Student: The target is the HTH domain-containing protein from Clostridium perfringens: MLRNKEKQVFLFFTNNKGESVTSKKVADELKISDCTIRNYIKLLHDVLIKNGAEIISKKDQGYILRINNNLNFNTFIQKNNINSIKKINWIV

The starting nanobody, numbered sequentially, is: EVQLVESGGGLVQAGGSLGLSCSASGLTFRLNSFGWYRQAPGKQREFVARISLYGVAFYADTVKGRFTISRDNAKNTVYLQMNSLKPEDTAVYYCSSLDKDLHEYWGQGTLVTVSS

Predicted complex (target, then binder):
């Protein structure tokens, strides 16, 4: 289960359809420090690795969500009530 | 500099077995997670298997039950044992590492060809 602030950060990844997301962009939108956002991204990765996905740091581009198991990830999305996206088909 | 070197690729008959190795240097091996990915000609690279820094393994559904990922922290090596191989498993297999800051590194790949 994602906590509220983790869900807010996660939505930036799911709303960007697999394109890179910079910690600065998230920090600007959520009005939270860049350092805090990077820490949330690491915590989010730890939850996602057990649920068929991972977050990868791309040098000079930010972070990207990579889906390793679409079924497990969609189940995770459903269990966490991610209202803006019902299905995510980001198979890399 | 981080280096990942795959080995063990080759030609194998359908139904056969093949073991791949990935030798890692220039990183703190025990603090990294590792994965295997594959890319067939004309297709996107796809996930095969991943192993966490504490040894928990995850697999793509297409290889579950046939492939086994493992790691040896003493030898700085990640393995992929592939059994019951199918022609659809033909691809270049890549080793990747992910450090605690989520920086990703890739090997150059090793070719696996499964003939019918």
């Amino acid at each position: 289960m994602l906590r509220n602030k983790e869900k807010q950060v996660f939505l930036f990844f799911t709303n960007n359809k697999g394109e890179s997301v910079t910690s600065k962009k998230v920090a600007d939108e959520l009005k939270i420090s860049d350092c805090t956002i990077r820490n949330y991204i690491k915590l989010l990765h730890d939850v996602l690795i057990k649920n068929g996905a991972e977050i990868i740091s791309k040098k000079d581009q930010g972070y990207i969500l990579r889906i390793n198991n679409n079924l497990n990830f969609n189940t995770f999305i459903q269990k966490n009530n991610i209202n803006s996206i019902k299905k995510i088909n980001w198979i890399v | 500099e981080v280096q990942l070197v795959e080995s063990g690729g080759g030609l194998v008959q359908a139904g056969g077995s093949l073991g791949l190795s990935c030798s890692a240097s220039g990183l703190t091996f025990r603090l990294n997670s590792f994965g295997w990915y594959r890319q067939a000609p004309g297709k996107q690279r796809e996930f095969v298997a991943r192993i966490s820094l504490y040894g928990v393994a995850f697999y793509a559904d297409t290889v579950k039950g046939r492939f086994t990922i493992s790691r040896d922290n003493a030898k700085n090596t990640v393995y992929l044992q592939m059994n019951s191989l199918k022609p659809e498993d033909t691809a270049v297999y890549y080793c990747s590492s992910l450090d605690k800051d989520l920086h990703e590194y890739w090997g150059q790949g090793t070719l696996v060809t499964v003939s019918s």

Tutor: Every structure and binding outcome here is a prediction from a modelled complex, not a measurement.

Student: What does S52T, in the binder's CDR2, do in the first round?

Tutor: It comes out far ahead in the prediction and becomes the template, the design that later mutations build on. Neither serine nor threonine touches the target steadily, so the contacts don't explain the gain.

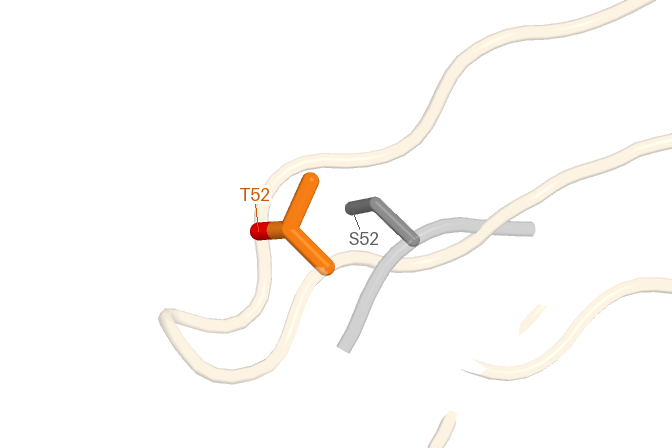
S52T is shown with no target residue close enough to draw; close-ups color the old side chain gray, the new one orange and target residues blue. Dashes in these pictures mark polar contacts in a single prediction; the text goes by what most predictions agree on, which may be fewer bonds.

Student: And S33H, in CDR1?

Tutor: The modelled interaction gets stronger, and H33 joins the template. Serine makes no lasting contact, whereas histidine lies against the target's helical I49, and the binder's L98 picks up packing with target H45. The larger ring plausibly bridges a gap.

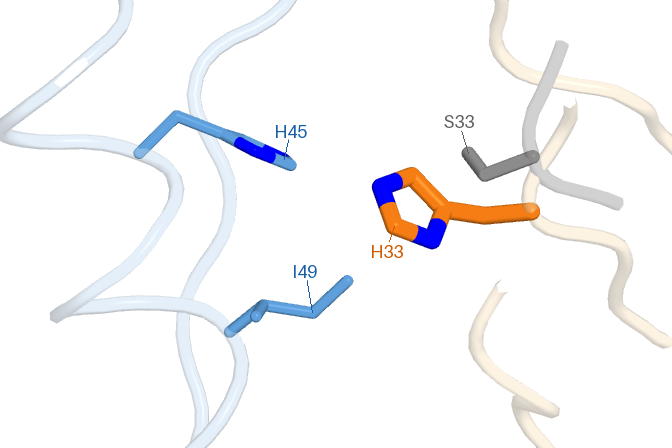
S33H is shown with target H45 and I49.

Student: What about F58L+L98P?

Tutor: The pair badly underperforms in silico, with no reliable binding mode. In the template, F58 in CDR2 rests on target I49 and K50, and L98 in CDR3 on H45 and I56. Leucine removes an aromatic ring and proline constrains the backbone, but their effects can't be separated.

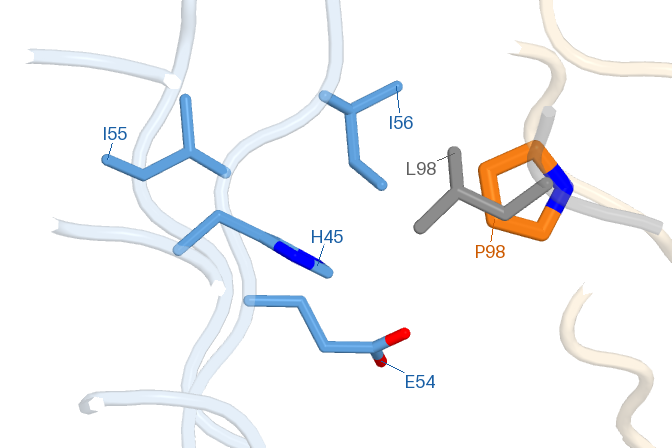
L98P, laid onto the template's pose, is shown with target H45, E54, I55 and I56.

Student: How does F58Q fare?

Tutor: It is predicted to be tolerated, about level with the template, which stays. Glutamine gives up packing on target I49 but keeps it on K50, and hydrogen-bonds to the backbone of I49, K50 and G52. Polar bonds apparently can stand in for the ring.

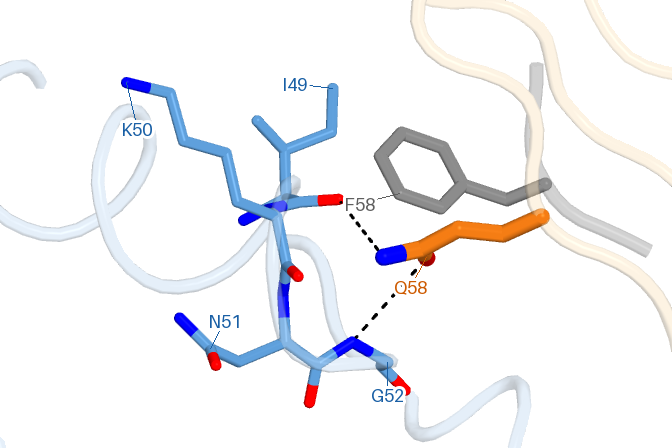
F58Q is shown with target I49, K50, N51 and G52.

Student: What happens with H33S+K100R?

Tutor: The predicted effect is strongly negative, and the model finds no convincing pose. Serine removes the ring that meets target I49, while K100 in CDR3 only grazes target K42. Undoing H33 alone would just restore the first round's design, so arginine probably adds harm.

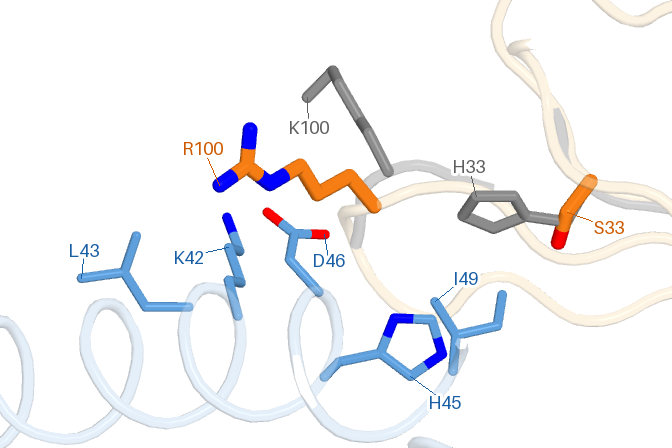
K100R and H33S, laid onto the template's pose, are shown with target K42, L43, H45, D46 and I49.

Student: And L98V?

Tutor: The prediction is essentially unchanged, so leucine stays. The shorter valine loses target H45 but still packs against I56, which suggests that the I56 contact matters more here.

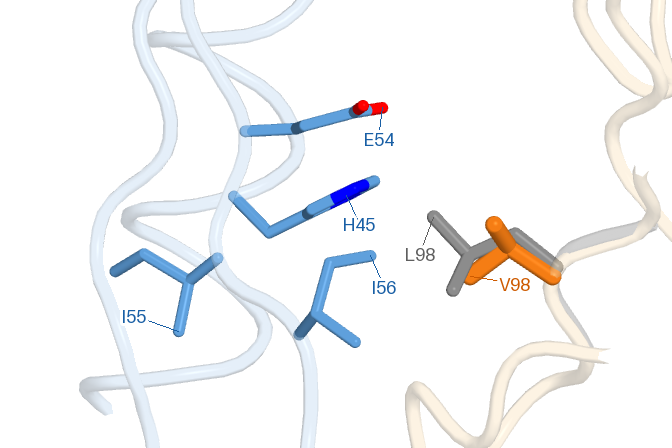
L98V is shown with target H45, E54, I55 and I56.

Student: What does F58P do?

Tutor: It roughly ties with the template in silico and isn't kept. Proline only brushes target I49 and loses K50, so phenylalanine's packing seems dispensable.

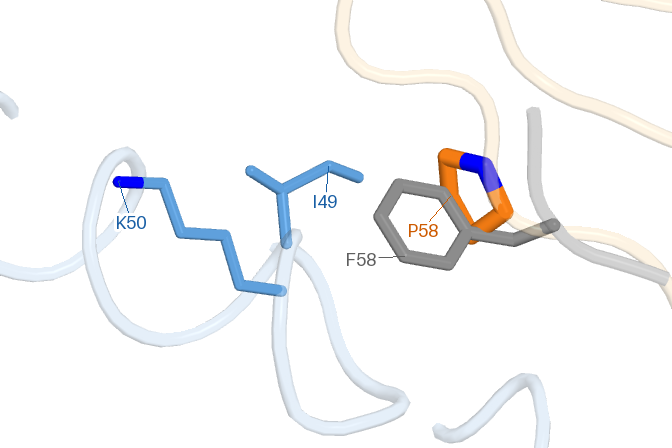
F58P is shown with target I49 and K50.

Student: How about F58Y+L98D?

Tutor: This comes out far behind in the prediction, without a dependable pose. Tyrosine adds a hydroxyl to the ring beside target I49 and K50, while aspartate puts a charge where leucine meets H45 and I56. Burying that charge could be costly, though this round doesn't isolate it.

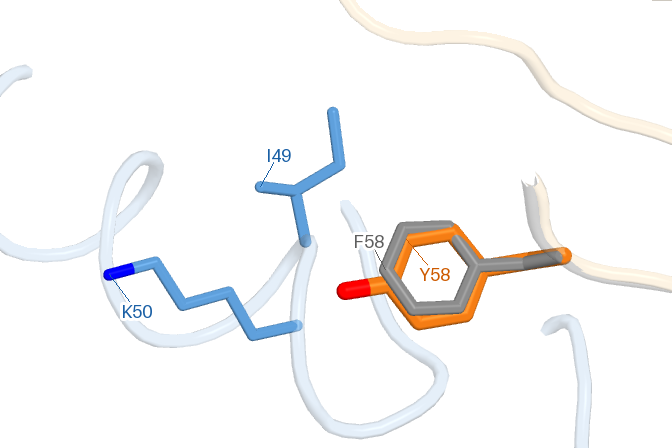
F58Y, laid onto the template's pose, is shown with target I49 and K50.

Student: What is the outcome of E104D, in CDR3?

Tutor: It is predicted to be severely damaging, leaving the binder's placement uncertain. E104 lies across target I56 and forms a salt bridge with R66, both on strands. Aspartate keeps the charge but is one carbon shorter, so reach probably matters.

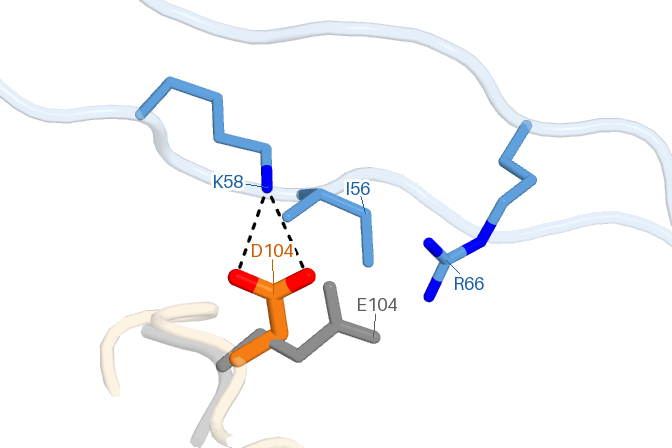
E104D is shown with target I56, K58 and R66.

Student: And H33R+L102Q?

Tutor: The modelled interaction gets much weaker, and no trustworthy pose emerges. H33 normally contacts target I49. L102, in CDR3, packs against H45 and I55, and its backbone hydrogen-bonds with that of S57. Both replacements bring flexible, polar side chains to largely hydrophobic contacts, and either could be responsible.

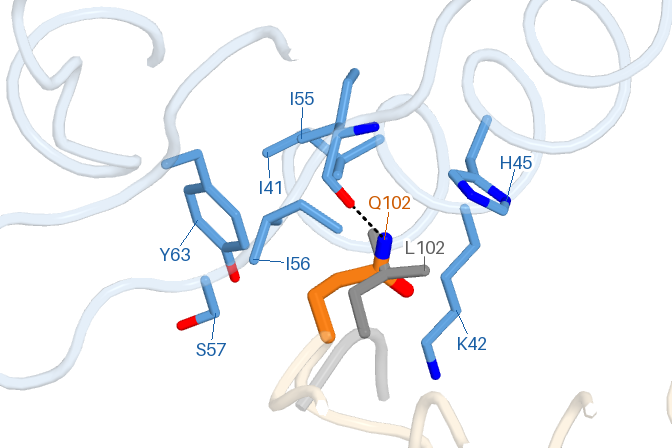
L102Q is shown with target I41, K42, H45, I55, I56, S57 and Y63.

Student: What does E104Q give?

Tutor: It falls far behind in the prediction, with no settled pose. Glutamine has the length to lie on target I56 but no charge to pair with R66. Taken with aspartate, this suggests that the position needs both length and negative charge.

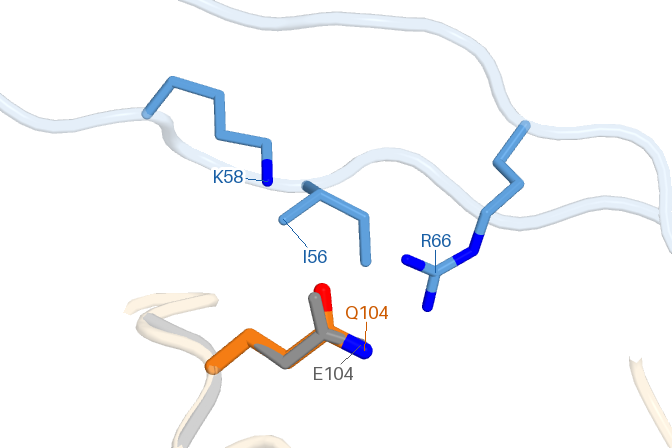
E104Q, laid onto the template's pose, is shown with target I56, K58 and R66.

Student: What about R50Q+D101Y?

Tutor: The predicted effect is heavily negative, and the model cannot place the binder reliably. R50 in CDR2 forms a salt bridge with target E54, despite the like-charged R66 nearby, and D101 in CDR3 forms one with K42. Both charges go at once, so their individual importance is unknown.

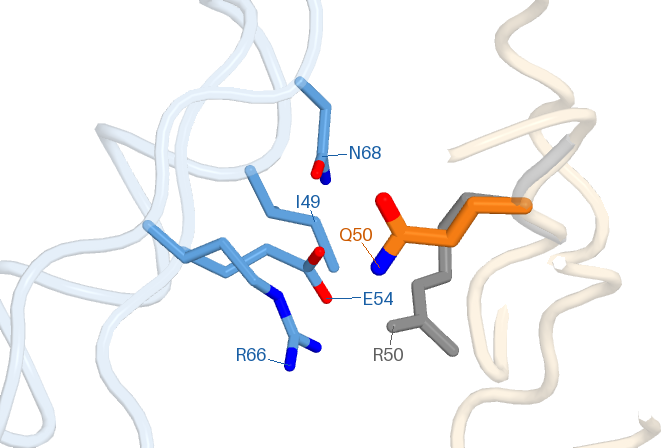
R50Q, laid onto the template's pose, is shown with target I49, E54, R66 and N68.

Student: How does H33I do?

Tutor: It underperforms by a wide margin in silico. Isoleucine still contacts target I49, but the binder shifts position. Hydrophobicity alone seems insufficient, and the flat histidine may fit better than a branched side chain.

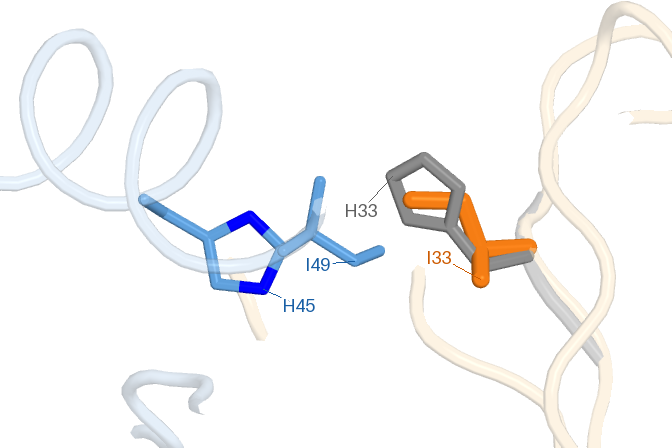
H33I is shown with target H45 and I49.

Student: And K100E?

Tutor: The modelled interaction becomes far weaker. A negative charge near target K42 might look attractive, but glutamate, like lysine, hardly reaches it. The contacts leave this loss unexplained.

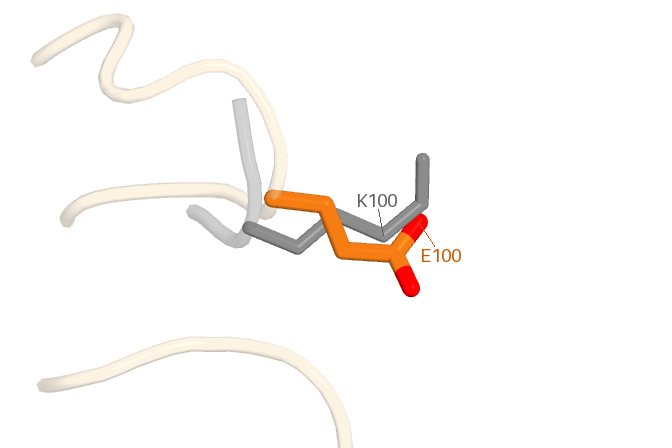
K100E is shown with no target residue close enough to draw.

Student: What happens with F58W?

Tutor: It is predicted to be very damaging. Tryptophan leaves target I49 and K50 for G52 and N69. The binder's Y37 gains a hydrogen bond to N68, while its E104 approaches the like-charged target E54. That approach also occurs harmlessly with F58Q and L98V, so tryptophan's bulk is the likelier problem.

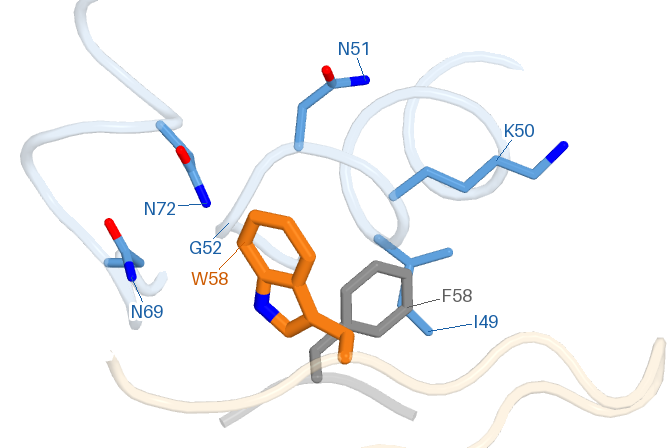
F58W is shown with target I49, K50, N51, G52, N69 and N72.

Student: How about L102V+E104F?

Tutor: The prediction puts it far behind, with no credible pose. Valine shortens the side chain that meets target H45 and I55, and phenylalanine cannot form the salt bridge to R66. The earlier mutations at 104 suggest that losing glutamate could suffice, so valine's share is unclear.

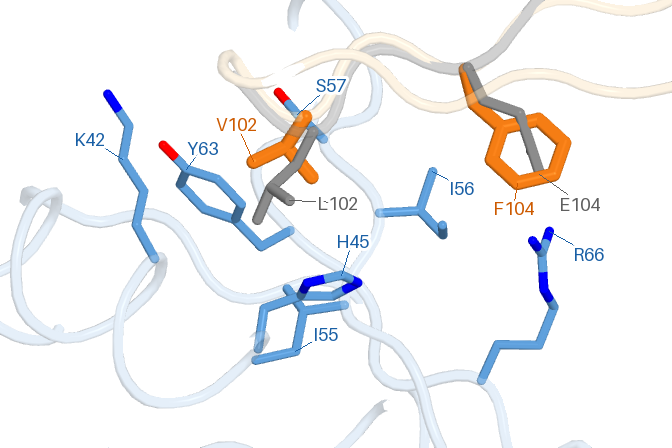
L102V and E104F, laid onto the template's pose, are shown with target K42, H45, I55, I56, S57, Y63 and R66.

Student: What does F58Y+Y59T do?

Tutor: It outperforms the template in silico, and both CDR2 mutations are carried forward. Y58 trades phenylalanine's packing on target I49 and K50 for G52 and N69, as tryptophan does, but also hydrogen-bonds to the I49 backbone. Where Y59 only skims N69, T59 makes a backbone hydrogen bond to it. Elsewhere, binder Y37 bonds to N68, and binder Y54 bonds to D46 and rests on K50. Neither mutation can take sole credit, but tyrosine's acceptance here points to L98D as the trouble in F58Y+L98D.

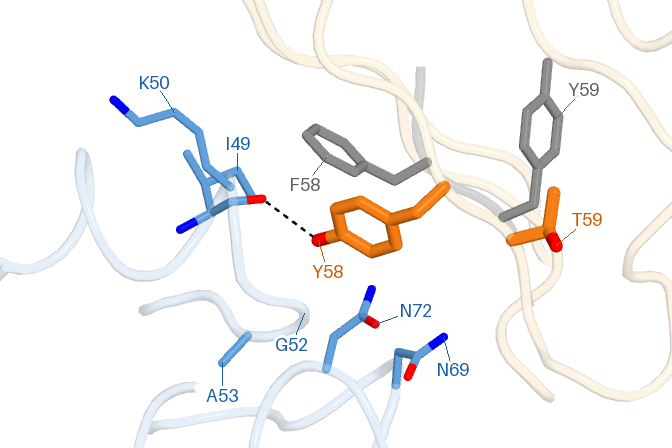
F58Y and Y59T are shown with target I49, K50, G52, A53, N69 and N72.

Student: And R50F+Y54W?

Tutor: The predicted effect is sharply negative, with no well-defined pose. R50 packs on target I49 and pairs with E54, while Y54 in CDR2 lies against D46 and K50 and hydrogen-bonds to D46. The larger rings remove the charge and the hydroxyl behind those bonds. Both pairs that replace R50 fare poorly, which implicates it without isolating it.

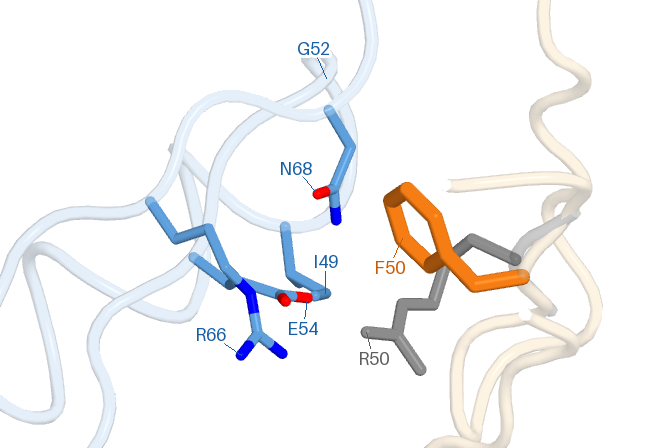
R50F, laid onto the template's pose, is shown with target I49, G52, E54, R66 and N68.

Student: What about V56I+L98I?

Tutor: This is predicted to be advantageous and becomes the template. In CDR2, the binder's new I56 rests on target K50, as valine does. I98 keeps the target's I56 and swaps H45 for E54. Binder Y37 loses its bond to N68, and binder D61 its contact with L71. A closer hydrophobic fit may outweigh those losses, though either isoleucine could supply it.

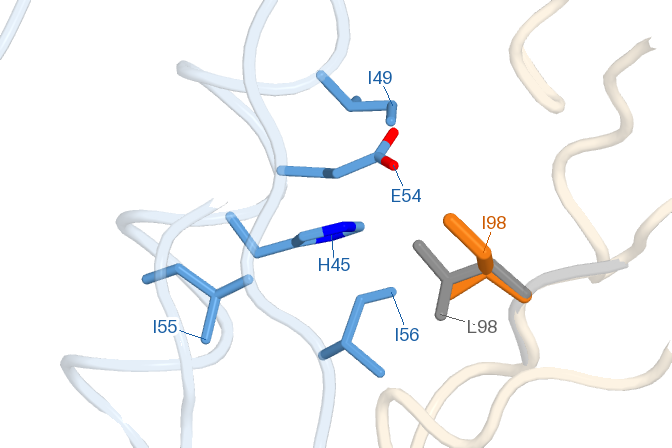
L98I is shown with target H45, I49, E54, I55 and I56.

Student: Which design is best overall?

Tutor: This latest template, which is far ahead of the start in the prediction and has a confidently modelled interface. It carries S33H+S52T+V56I+F58Y+Y59T+L98I, and its sequence is: EVQLVESGGGLVQAGGSLGLSCSASGLTFRLNHFGWYRQAPGKQREFVARITLYGIAYTADTVKGRFTISRDNAKNTVYLQMNSLKPEDTAVYYCSSIDKDLHEYWGQGTLVTVSS

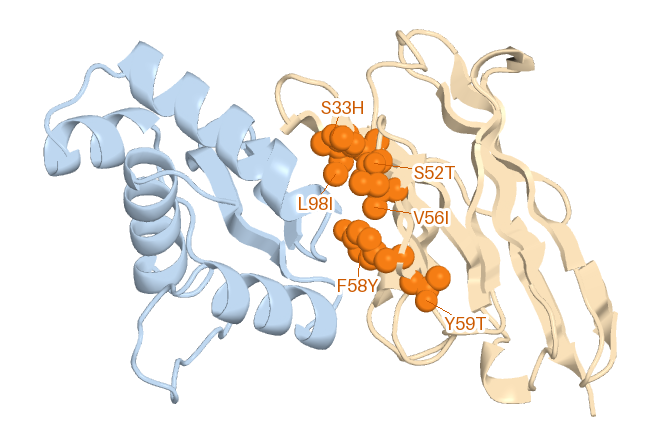
The whole final complex is shown with the target pale blue, the binder pale orange and side chains that differ from the start as orange spheres.

Student: So what does this target want from a binder?

Tutor: The predictions favor covering the helix at target I49 and K50 while gripping the strands around I56. On the helix, binder H33, R50 and now T52 pack against I49, and Y54 and I56 against K50. Histidine does better than serine or isoleucine at 33, and threonine far better than serine at 52. Position 58 accepts varied side chains, with the best design using tyrosine, beside T59, to reach the target's backbone and N69 loop.

On the strands, the predictions favor an aliphatic residue at binder 98 and, most clearly, glutamate at 104, long enough and charged to pair with target R66. The best design also retains L102 against H45, I55 and Y63, the salt bridges from R50 to E54 and D101 to K42, and the untested framework contacts of Y37 with E54 and R66 and of F47 with N68.

The predictions argue against shortening or neutralizing E104, and against isoleucine at 33, tryptophan at 58 and glutamate at 100. Less certainly, since the evidence comes from paired mutations, they disfavor proline or aspartate at 98, arginine at 100, and replacing R50, D101 or L102.